Tuning a minibinder against a YybH family protein

The binder covered a mixed surface on a YybH family protein from an unclassified Allomuricauda: strands bearing aromatic side chains, a helix end with accessible backbone, and loops carrying both positive and negative charges. All structures here were predicted, and every effect on binding was judged from a model's assessment of the interface rather than measured.

Target sequence: MKNLLFIVALLPCLLYAQSNFEPTDGHPNPDEKEKIIAATKTFSKAYMNGDFETIANSYTVDAKIFPNNTDIIAGRAAIKKQWLLGAGTKILHHEIIPQEITFLGDYAHDYGYFEGKSENKDGSIANWRGKYVVVWKKEDGNWKMYLDIWNRIRD

Starting binder, 88 residues: GSSYFDSPEEEAEFRRRFREALREYEREVAAGAPGAALRRVAVAVGKIQGPGFASSVDELADDETLDRFLDSLDADDHAELSELLRAV

The predicted pose of the binder on its target:
């Protein structure tokens, strides 16, 4: 009687503990998705306004970017220096168009398209578009870009 | 291969021609307006740089920035600019 009662009392706890395993696969999260979309719009606005401090702060401190035909650029300071190469150019339009965002813990995987327009000194306009993959990481409770790769789509 | 040029000589010639085209563009802008062929080169540069480095032809006035731009070109970028340079 005592040994049987002890076994019965422990068995539900073990089954309960086993059944509470959370999946580790990426999944939708509508509330966190809205935060990433807001951060994405903040980035595009900062780029159009030449606000390179806001652009730099959109990245984690240990972030990496993967520009075409260069080495990987690592760290927020080096990433800011890279974006500053374009500081003299007027950006008339910039929009990031996420296609899918999935979440796994403090990470999110985000891919989609972007488009933009830059203006030359003679008033001529370059229209451009491309595609990207971004890994987001929570840094101090805020979604920031951790890995950022993109490439141009030619028309 | 992975080379965008058949030889170092071809690469040097492309870089020389492109630099000349950009300096002519700068002079024509200062004099009023560039001709259509040079304007098309400037637009193509802006499209190539769009989301990245110097985002317009105007940033290539600095020689170090120009060399970085030329070093960054892939085969499709090189082909696009080479075609446009034929009209210049």
């Amino acid at each position: 009687m005592k040994n049987l009662l002890f076994i019965v009392a422990l068995l539900p706890c073990l089954l309960y503990a086993q059944s509470n395993f959370e999946p580790t696969d990426g999944h939708p999260n509508p509330d966190e998705k809205e935060k990433i979309i807001a951060a994405t719009k903040t980035f595009s606005k900062a780029y159009m306004n030449g606000d390179f401090e806001t652009i730099a702060n959109s990245y984690t401190v240990d972030a990496k970017i993967f520009p075409n035909n260069t080495d990987i650029i690592a760290g927020r300071a080096a990433i800011k220096k890279q974006w500053l190469l374009g500081a003299g150019t007027k950006i008339l339009h910039h929009e990031i168009i996420p296609q899918e965002i999935t979440f796994l813990g403090d990470y999110a995987h985000d891919y989609g398209y972007f488009e933009g327009k830059s203006e030359n000194k003679d008033g001529s306009i370059a229209n451009w578009r491309g595609k990207y993959v971004v890994v987001w990481k929570k840094e101090d409770g805020n979604w920031k870009m951790y890995l950022d790769i993109w490439n141009r789509i030619r028309d | 291969g992975s080379s965008y040029f058949d030889s170092p000589e071809e690469e040097a010639e492309f870089r020389r021609r492109f630099r000349e085209a950009l300096r002519e563009y700068e002079r024509e802008v200062a004099a009023g307006a560039p001709g259509a062929a040079l304007r098309r080169v400037a637009v193509a540069v802006g499209k190539i740089q769009g989301p990245g480095f110097a985002s317009s032809v105007d940033e290539l006035a600095d020689d170090e920035t120009l060399d970085r731009f030329l070093d960054s070109l892939d085969a499709d970028d090189h082909a696009e600019l080479s075609e446009l340079l034929r009209a210049v």

Each round mutated the reference, meaning the best design so far, and was compared with it.

Round 1 made D77K, which ranked far lower. Binder D77, in helix 5, had formed salt bridges with target R152 and R154, and the mutant could not be placed confidently. Lysine probably turned attraction to this arginine pair into repulsion.

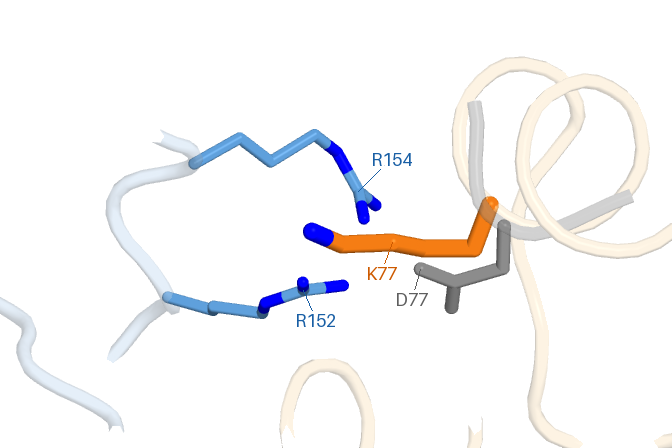
D77K laid onto the earlier pose beside target R152 and R154, with the old side chain gray, the new one orange and target residues blue. Dashes in these pictures mark polar contacts in a single prediction; the text goes by what most predictions agree on, which may be fewer bonds.

Round 2 combined R39Y and A54E, and the pair badly underperformed in silico. Binder R39 in helix 2 had made a salt bridge with target D122 and rested against S124, while binder loop residue A54 grazed target L85 and G86. No reliable pose emerged, and either mutation could have been responsible.

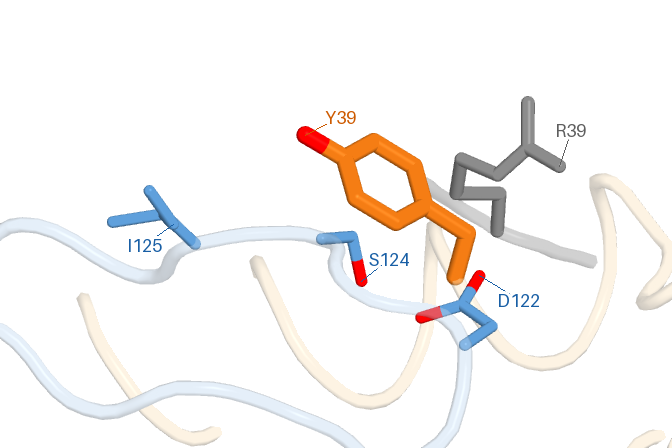
R39Y overlaid on the earlier pose, with target D122, S124 and I125.

In round 3, R39Y with S72T was computed to be strongly unfavorable. The backbone of binder S72, in helix 4, had hydrogen bonded to target N69. The mutant's placement was uncertain, and although R39Y was a shared suspect, branched threonine may also have strained its helix.

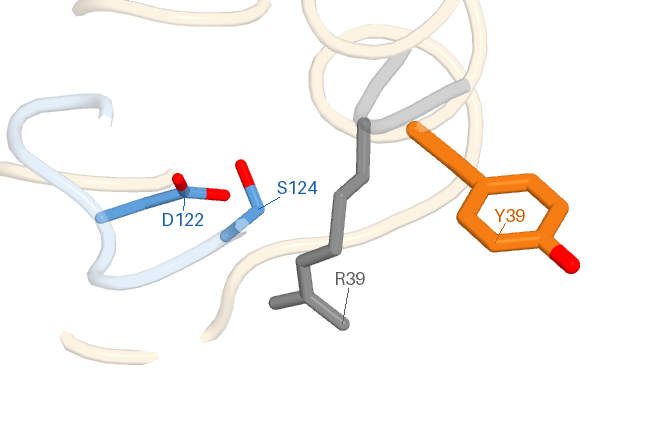
R39Y on the earlier pose, next to target D122 and S124.

Round 4 tried D74L, and it ranked far below the reference. Binder loop residue D74 had paired with target R154, whereas the leucine variant had no dependable pose. Removing an acid beside the arginines plausibly weakened the charge match.

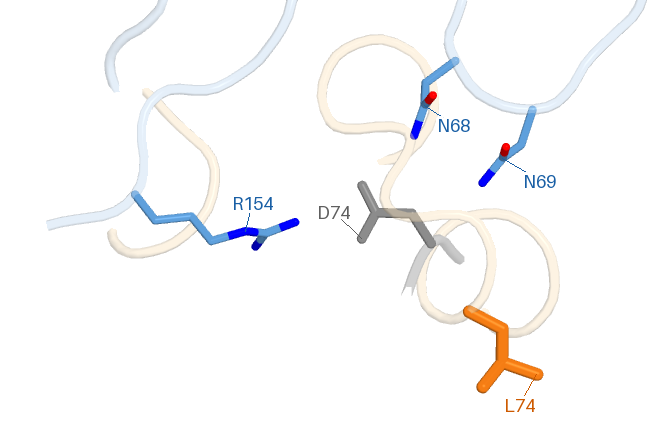
D74L superimposed on the earlier pose near target N68, N69 and R154.

Round 5 paired Y4F with R39M and underperformed severely in silico. Binder Y4 had no stable target contact, so suspicion fell on methionine, which, like tyrosine, cannot form a salt bridge with target D122. However, no confident complex was obtained, and R39 was never mutated alone.

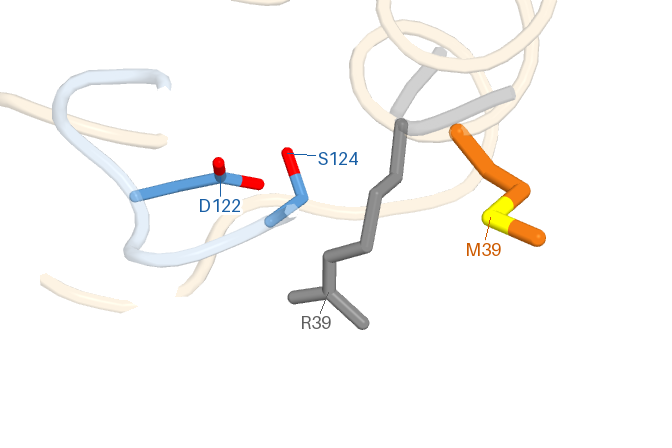
R39M placed on the earlier pose with target D122 and S124.

Round 6 introduced F53N, and the modelled interface improved. In the binder's central loop, F53 had lain against target P67 and Q82, while asparagine only brushed target N68, Q82, L85 and G86. Binder R39, V43 and I48 gained packing against target D122, S124 and R152, respectively, although binder A42 and S55 lost backbone hydrogen bonds. A smaller, polar residue may have suited this partly polar patch and let the binder settle differently. This design became the reference.

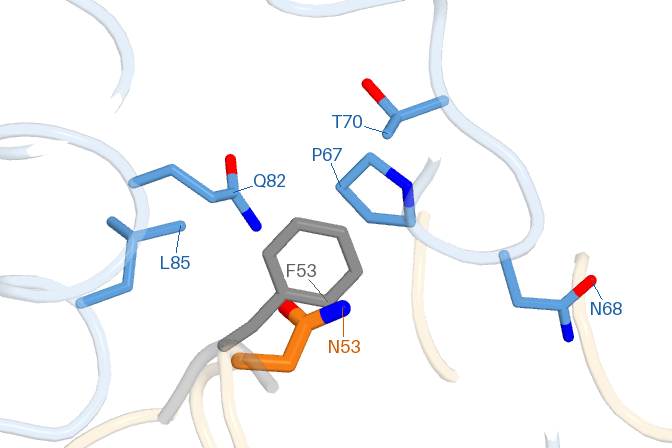
F53N among target P67, N68, Q82 and L85.

Round 7 added G35S and K47E, which together outperformed the reference in silico. Binder loop position 35 made no lasting contact before or after. In helix 2, binder E47 kept lysine's packing against target A126 and its backbone hydrogen bond to R152, and it also met target N127 and hydrogen bonded to its backbone. Those additions, and perhaps less positive charge near R152, made K47E the likelier contributor, though it was not isolated. Both mutations were carried forward.

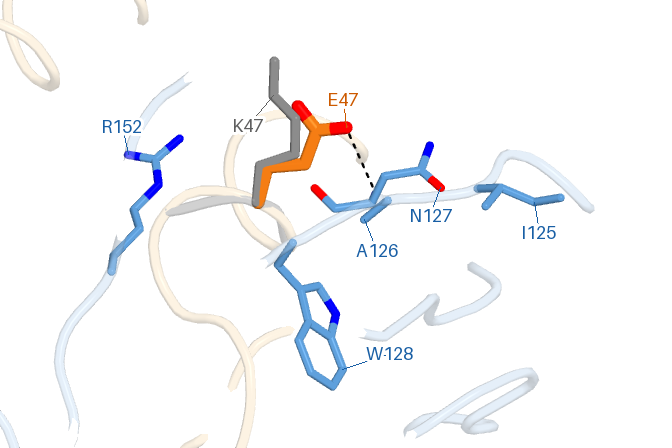
K47E alongside target A126, N127, W128 and R152.

Round 8, E47D plus I48N, ranked much lower. Binder E47 had reached target N127, and binder I48 had leaned on target R152, but the variant could not be positioned with confidence. Aspartate may have been too short, or asparagine too polar to replace the isoleucine packing.

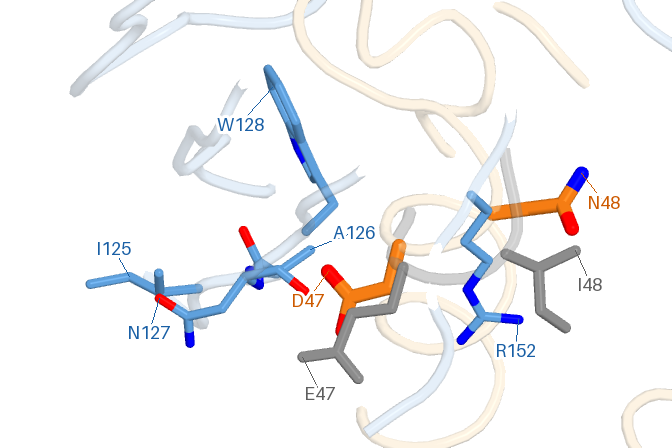
E47D and I48N laid onto the earlier pose, with target A126, N127 and R152.

With A54L in round 9, the modelled interface deteriorated. Alanine had sat against target L85. Leucine instead contacted target T89 and W128, with a backbone hydrogen bond to T89, and binder E59 lost its packing against target G86. The extra bulk seemed to shift the loop, at a cost that a restored salt bridge from binder R39 to target D122 did not offset.

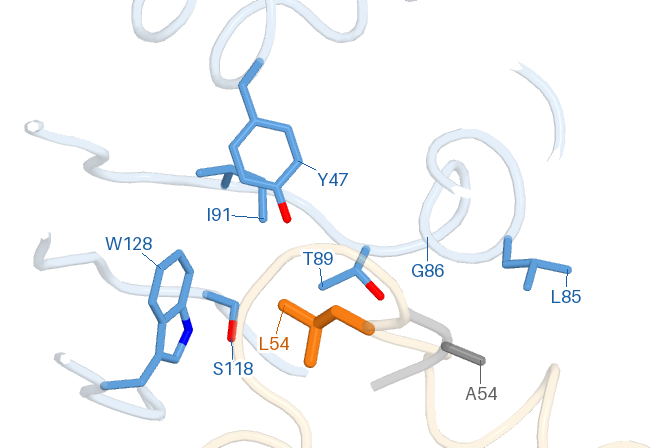
A54L surrounded by target L85, G86, T89 and W128.

Round 10 tested A12E, which ranked about level with the reference and was not kept. Neither side chain at this helix 1 position steadily touched the target, which fitted the neutral result.

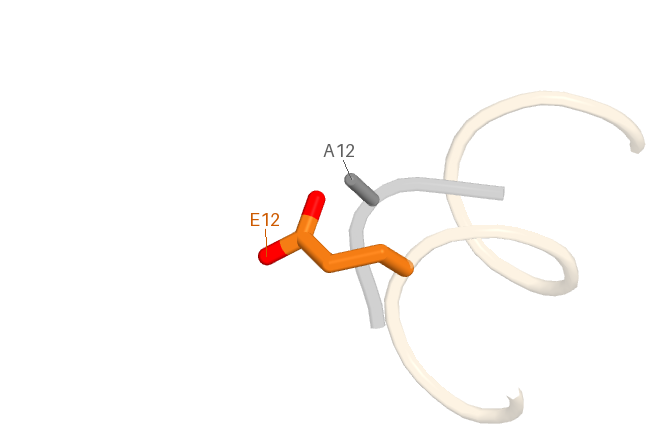
A12E, with no target residue near enough to draw.

Round 11 brought V43E and E59D, a combination computed to be unfavorable. Binder position 43 in helix 2 traded a hydrophobic contact with target I125 for one with S124. In helix 3, the shorter D59 retained most of glutamate's contacts but lost the hydrogen bond to the target T89 backbone. Binder E47 also let go of target N127. Either the lost hydrophobic match or the reduced reach could have mattered.

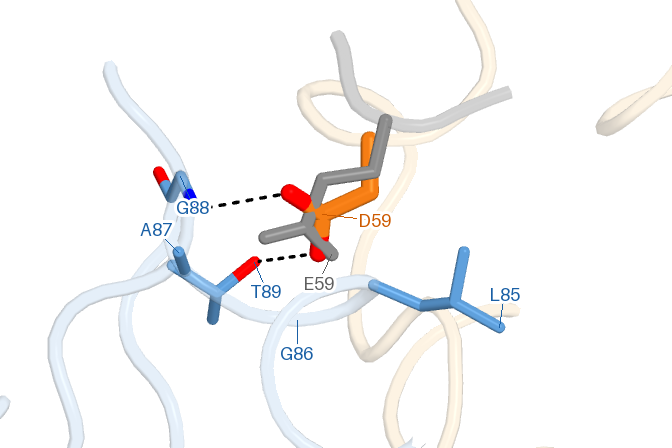
E59D beside target G86, A87, G88 and T89.

S55I, in round 12, underperformed in silico. The binder's loop serine had only skimmed target T89, whereas isoleucine pressed against target L85. Binder A54 gained a backbone hydrogen bond to target T89, and binder E59 came away from target G86. The resemblance to round 9 suggested that bulk had again displaced the loop.

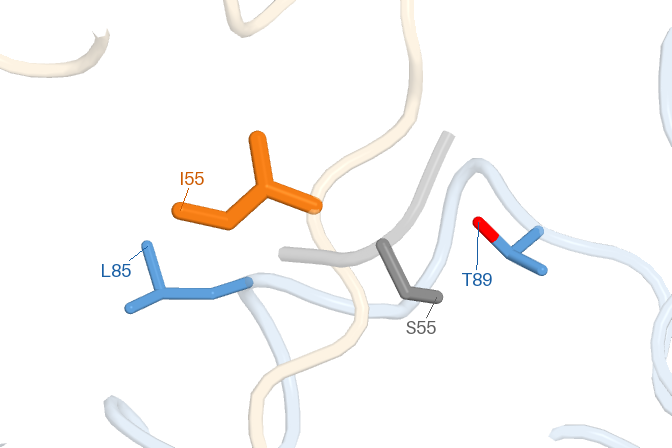
S55I with target L85 and T89.

Round 13 made E26D and left the ranking essentially unchanged. Both acids at this helix 1 position formed a salt bridge with target K121, so charge appeared to matter more than length. The reference retained E26.

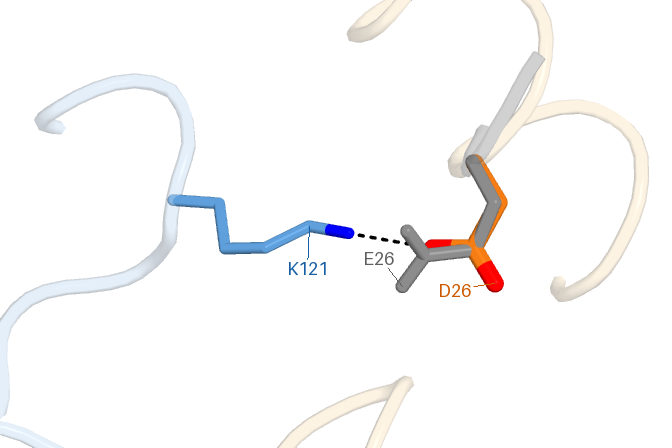
E26D next to target K121.

In round 14, N53Q was computed to be roughly neutral. Like asparagine, glutamine made only glancing contact with target Q82, L85 and G86, and it also grazed N68. Either amide seemed acceptable, and binder N53 stayed.

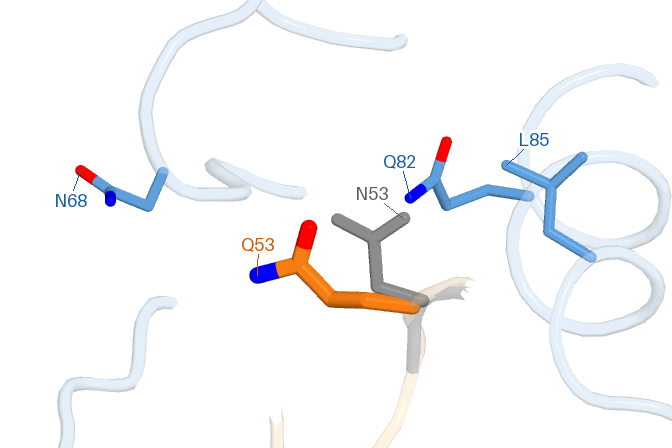
N53Q near target N68, Q82 and L85.

Round 15 tried A54K, which ranked lower. Lysine preserved alanine's contact with target L85, but binder E59 again lost its packing against target G86. Since a charged and a hydrophobic replacement had both fared worse, size was the more plausible problem.

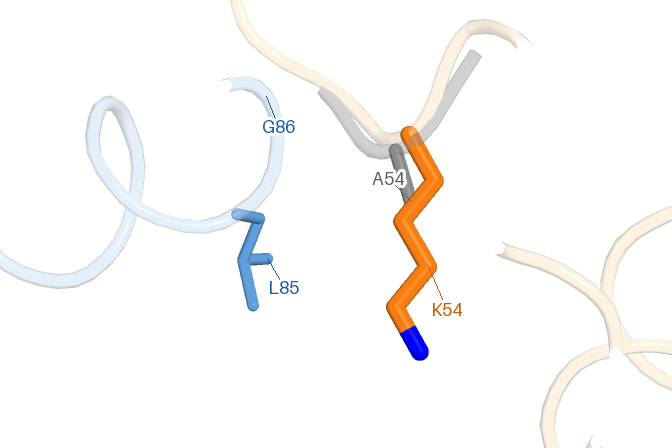
A54K beside target L85 and G86.

After E64D in round 16, the modelled interface was about as good as before. This helix 4 position had no persistent target contact with either acid, and the mutation was not adopted.

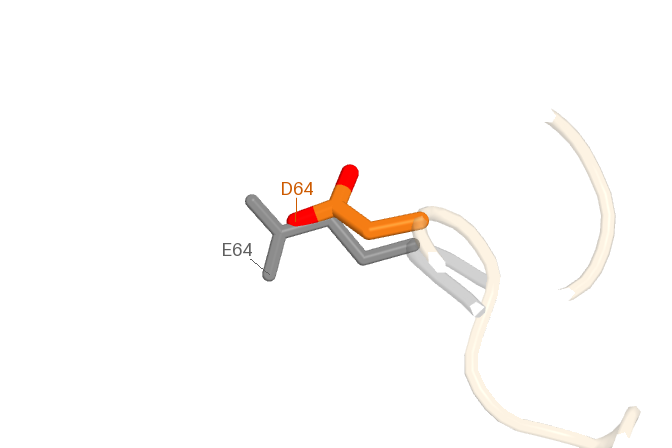
E64D, with no target residue within drawing range.

Round 17 introduced Y25E, and the modelled interface deteriorated sharply. Binder Y25 in helix 1 had packed against target D122 and hydrogen bonded to both its side chain and its backbone. Glutamate lost these interactions and put a negative charge near that aspartate, probably adding repulsion. New contacts from binder V29 and R39 to target D122 did not compensate.

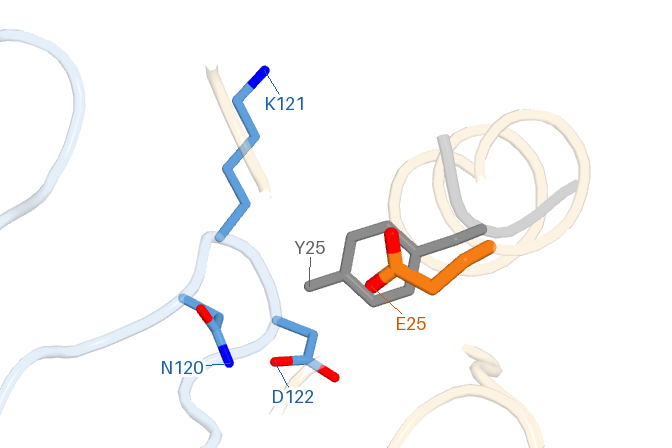
Y25E with target N120, K121 and D122.

Round 18 combined G46S with A54L and underperformed in silico. Binder G46 in helix 2 had lightly touched target A126 and W128, while serine hydrogen bonded to target N120. Binder L54 made only faint contact with target L85, where alanine had packed. A54L had already ranked lower alone, so the effect of G46S remained unclear.

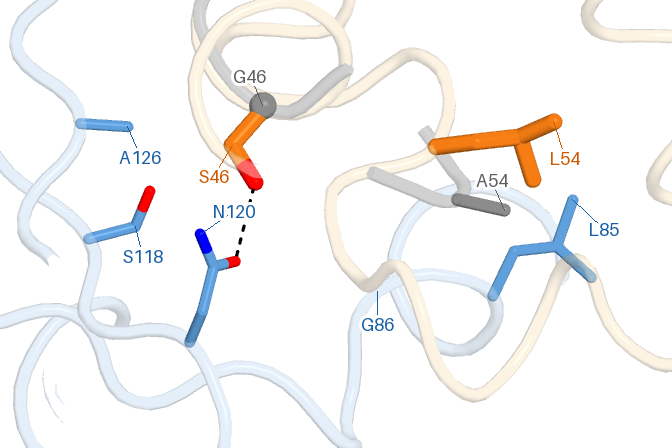
G46S and A54L with target L85, G86, N120 and A126.

The best design was the round 7 reference, carrying G35S, K47E and F53N. It ranked far higher than the start and had a confidently predicted interface.

Final sequence: GSSYFDSPEEEAEFRRRFREALREYEREVAAGAPSAALRRVAVAVGEIQGPGNASSVDELADDETLDRFLDSLDADDHAELSELLRAV

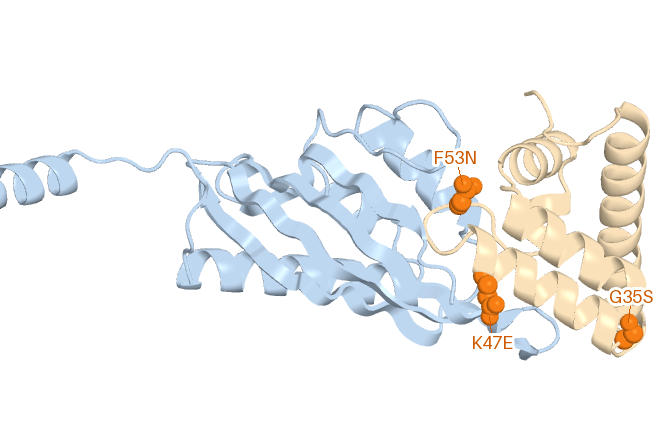
The final complex, with the target pale blue, the binder pale orange and side chains that differ from the start as orange spheres.

Overall, the predictions favored acids facing target R152 and R154, with binder D77 and E80 forming salt bridges and D74 worth keeping. At the target's K121 and D122 loop, they favored binder Y25, an acid at 26 and probably R39. Along the target strands, the preferred design used hydrophobic V43 and I48. Its long glutamates, E47 and E59, reached target backbone at N127 and at G88 and T89, respectively, although these four binder positions were only tested in paired mutations.

In the binder's central loop, P51, never mutated, nestled against target Y47, W83, F114 and W128, and the predictions favored an amide at 53 and small residues at 54 and 55. They disfavored bulk at those last two positions, a positive charge facing the target's arginine pair, and an acid replacing the tyrosine beside target D122.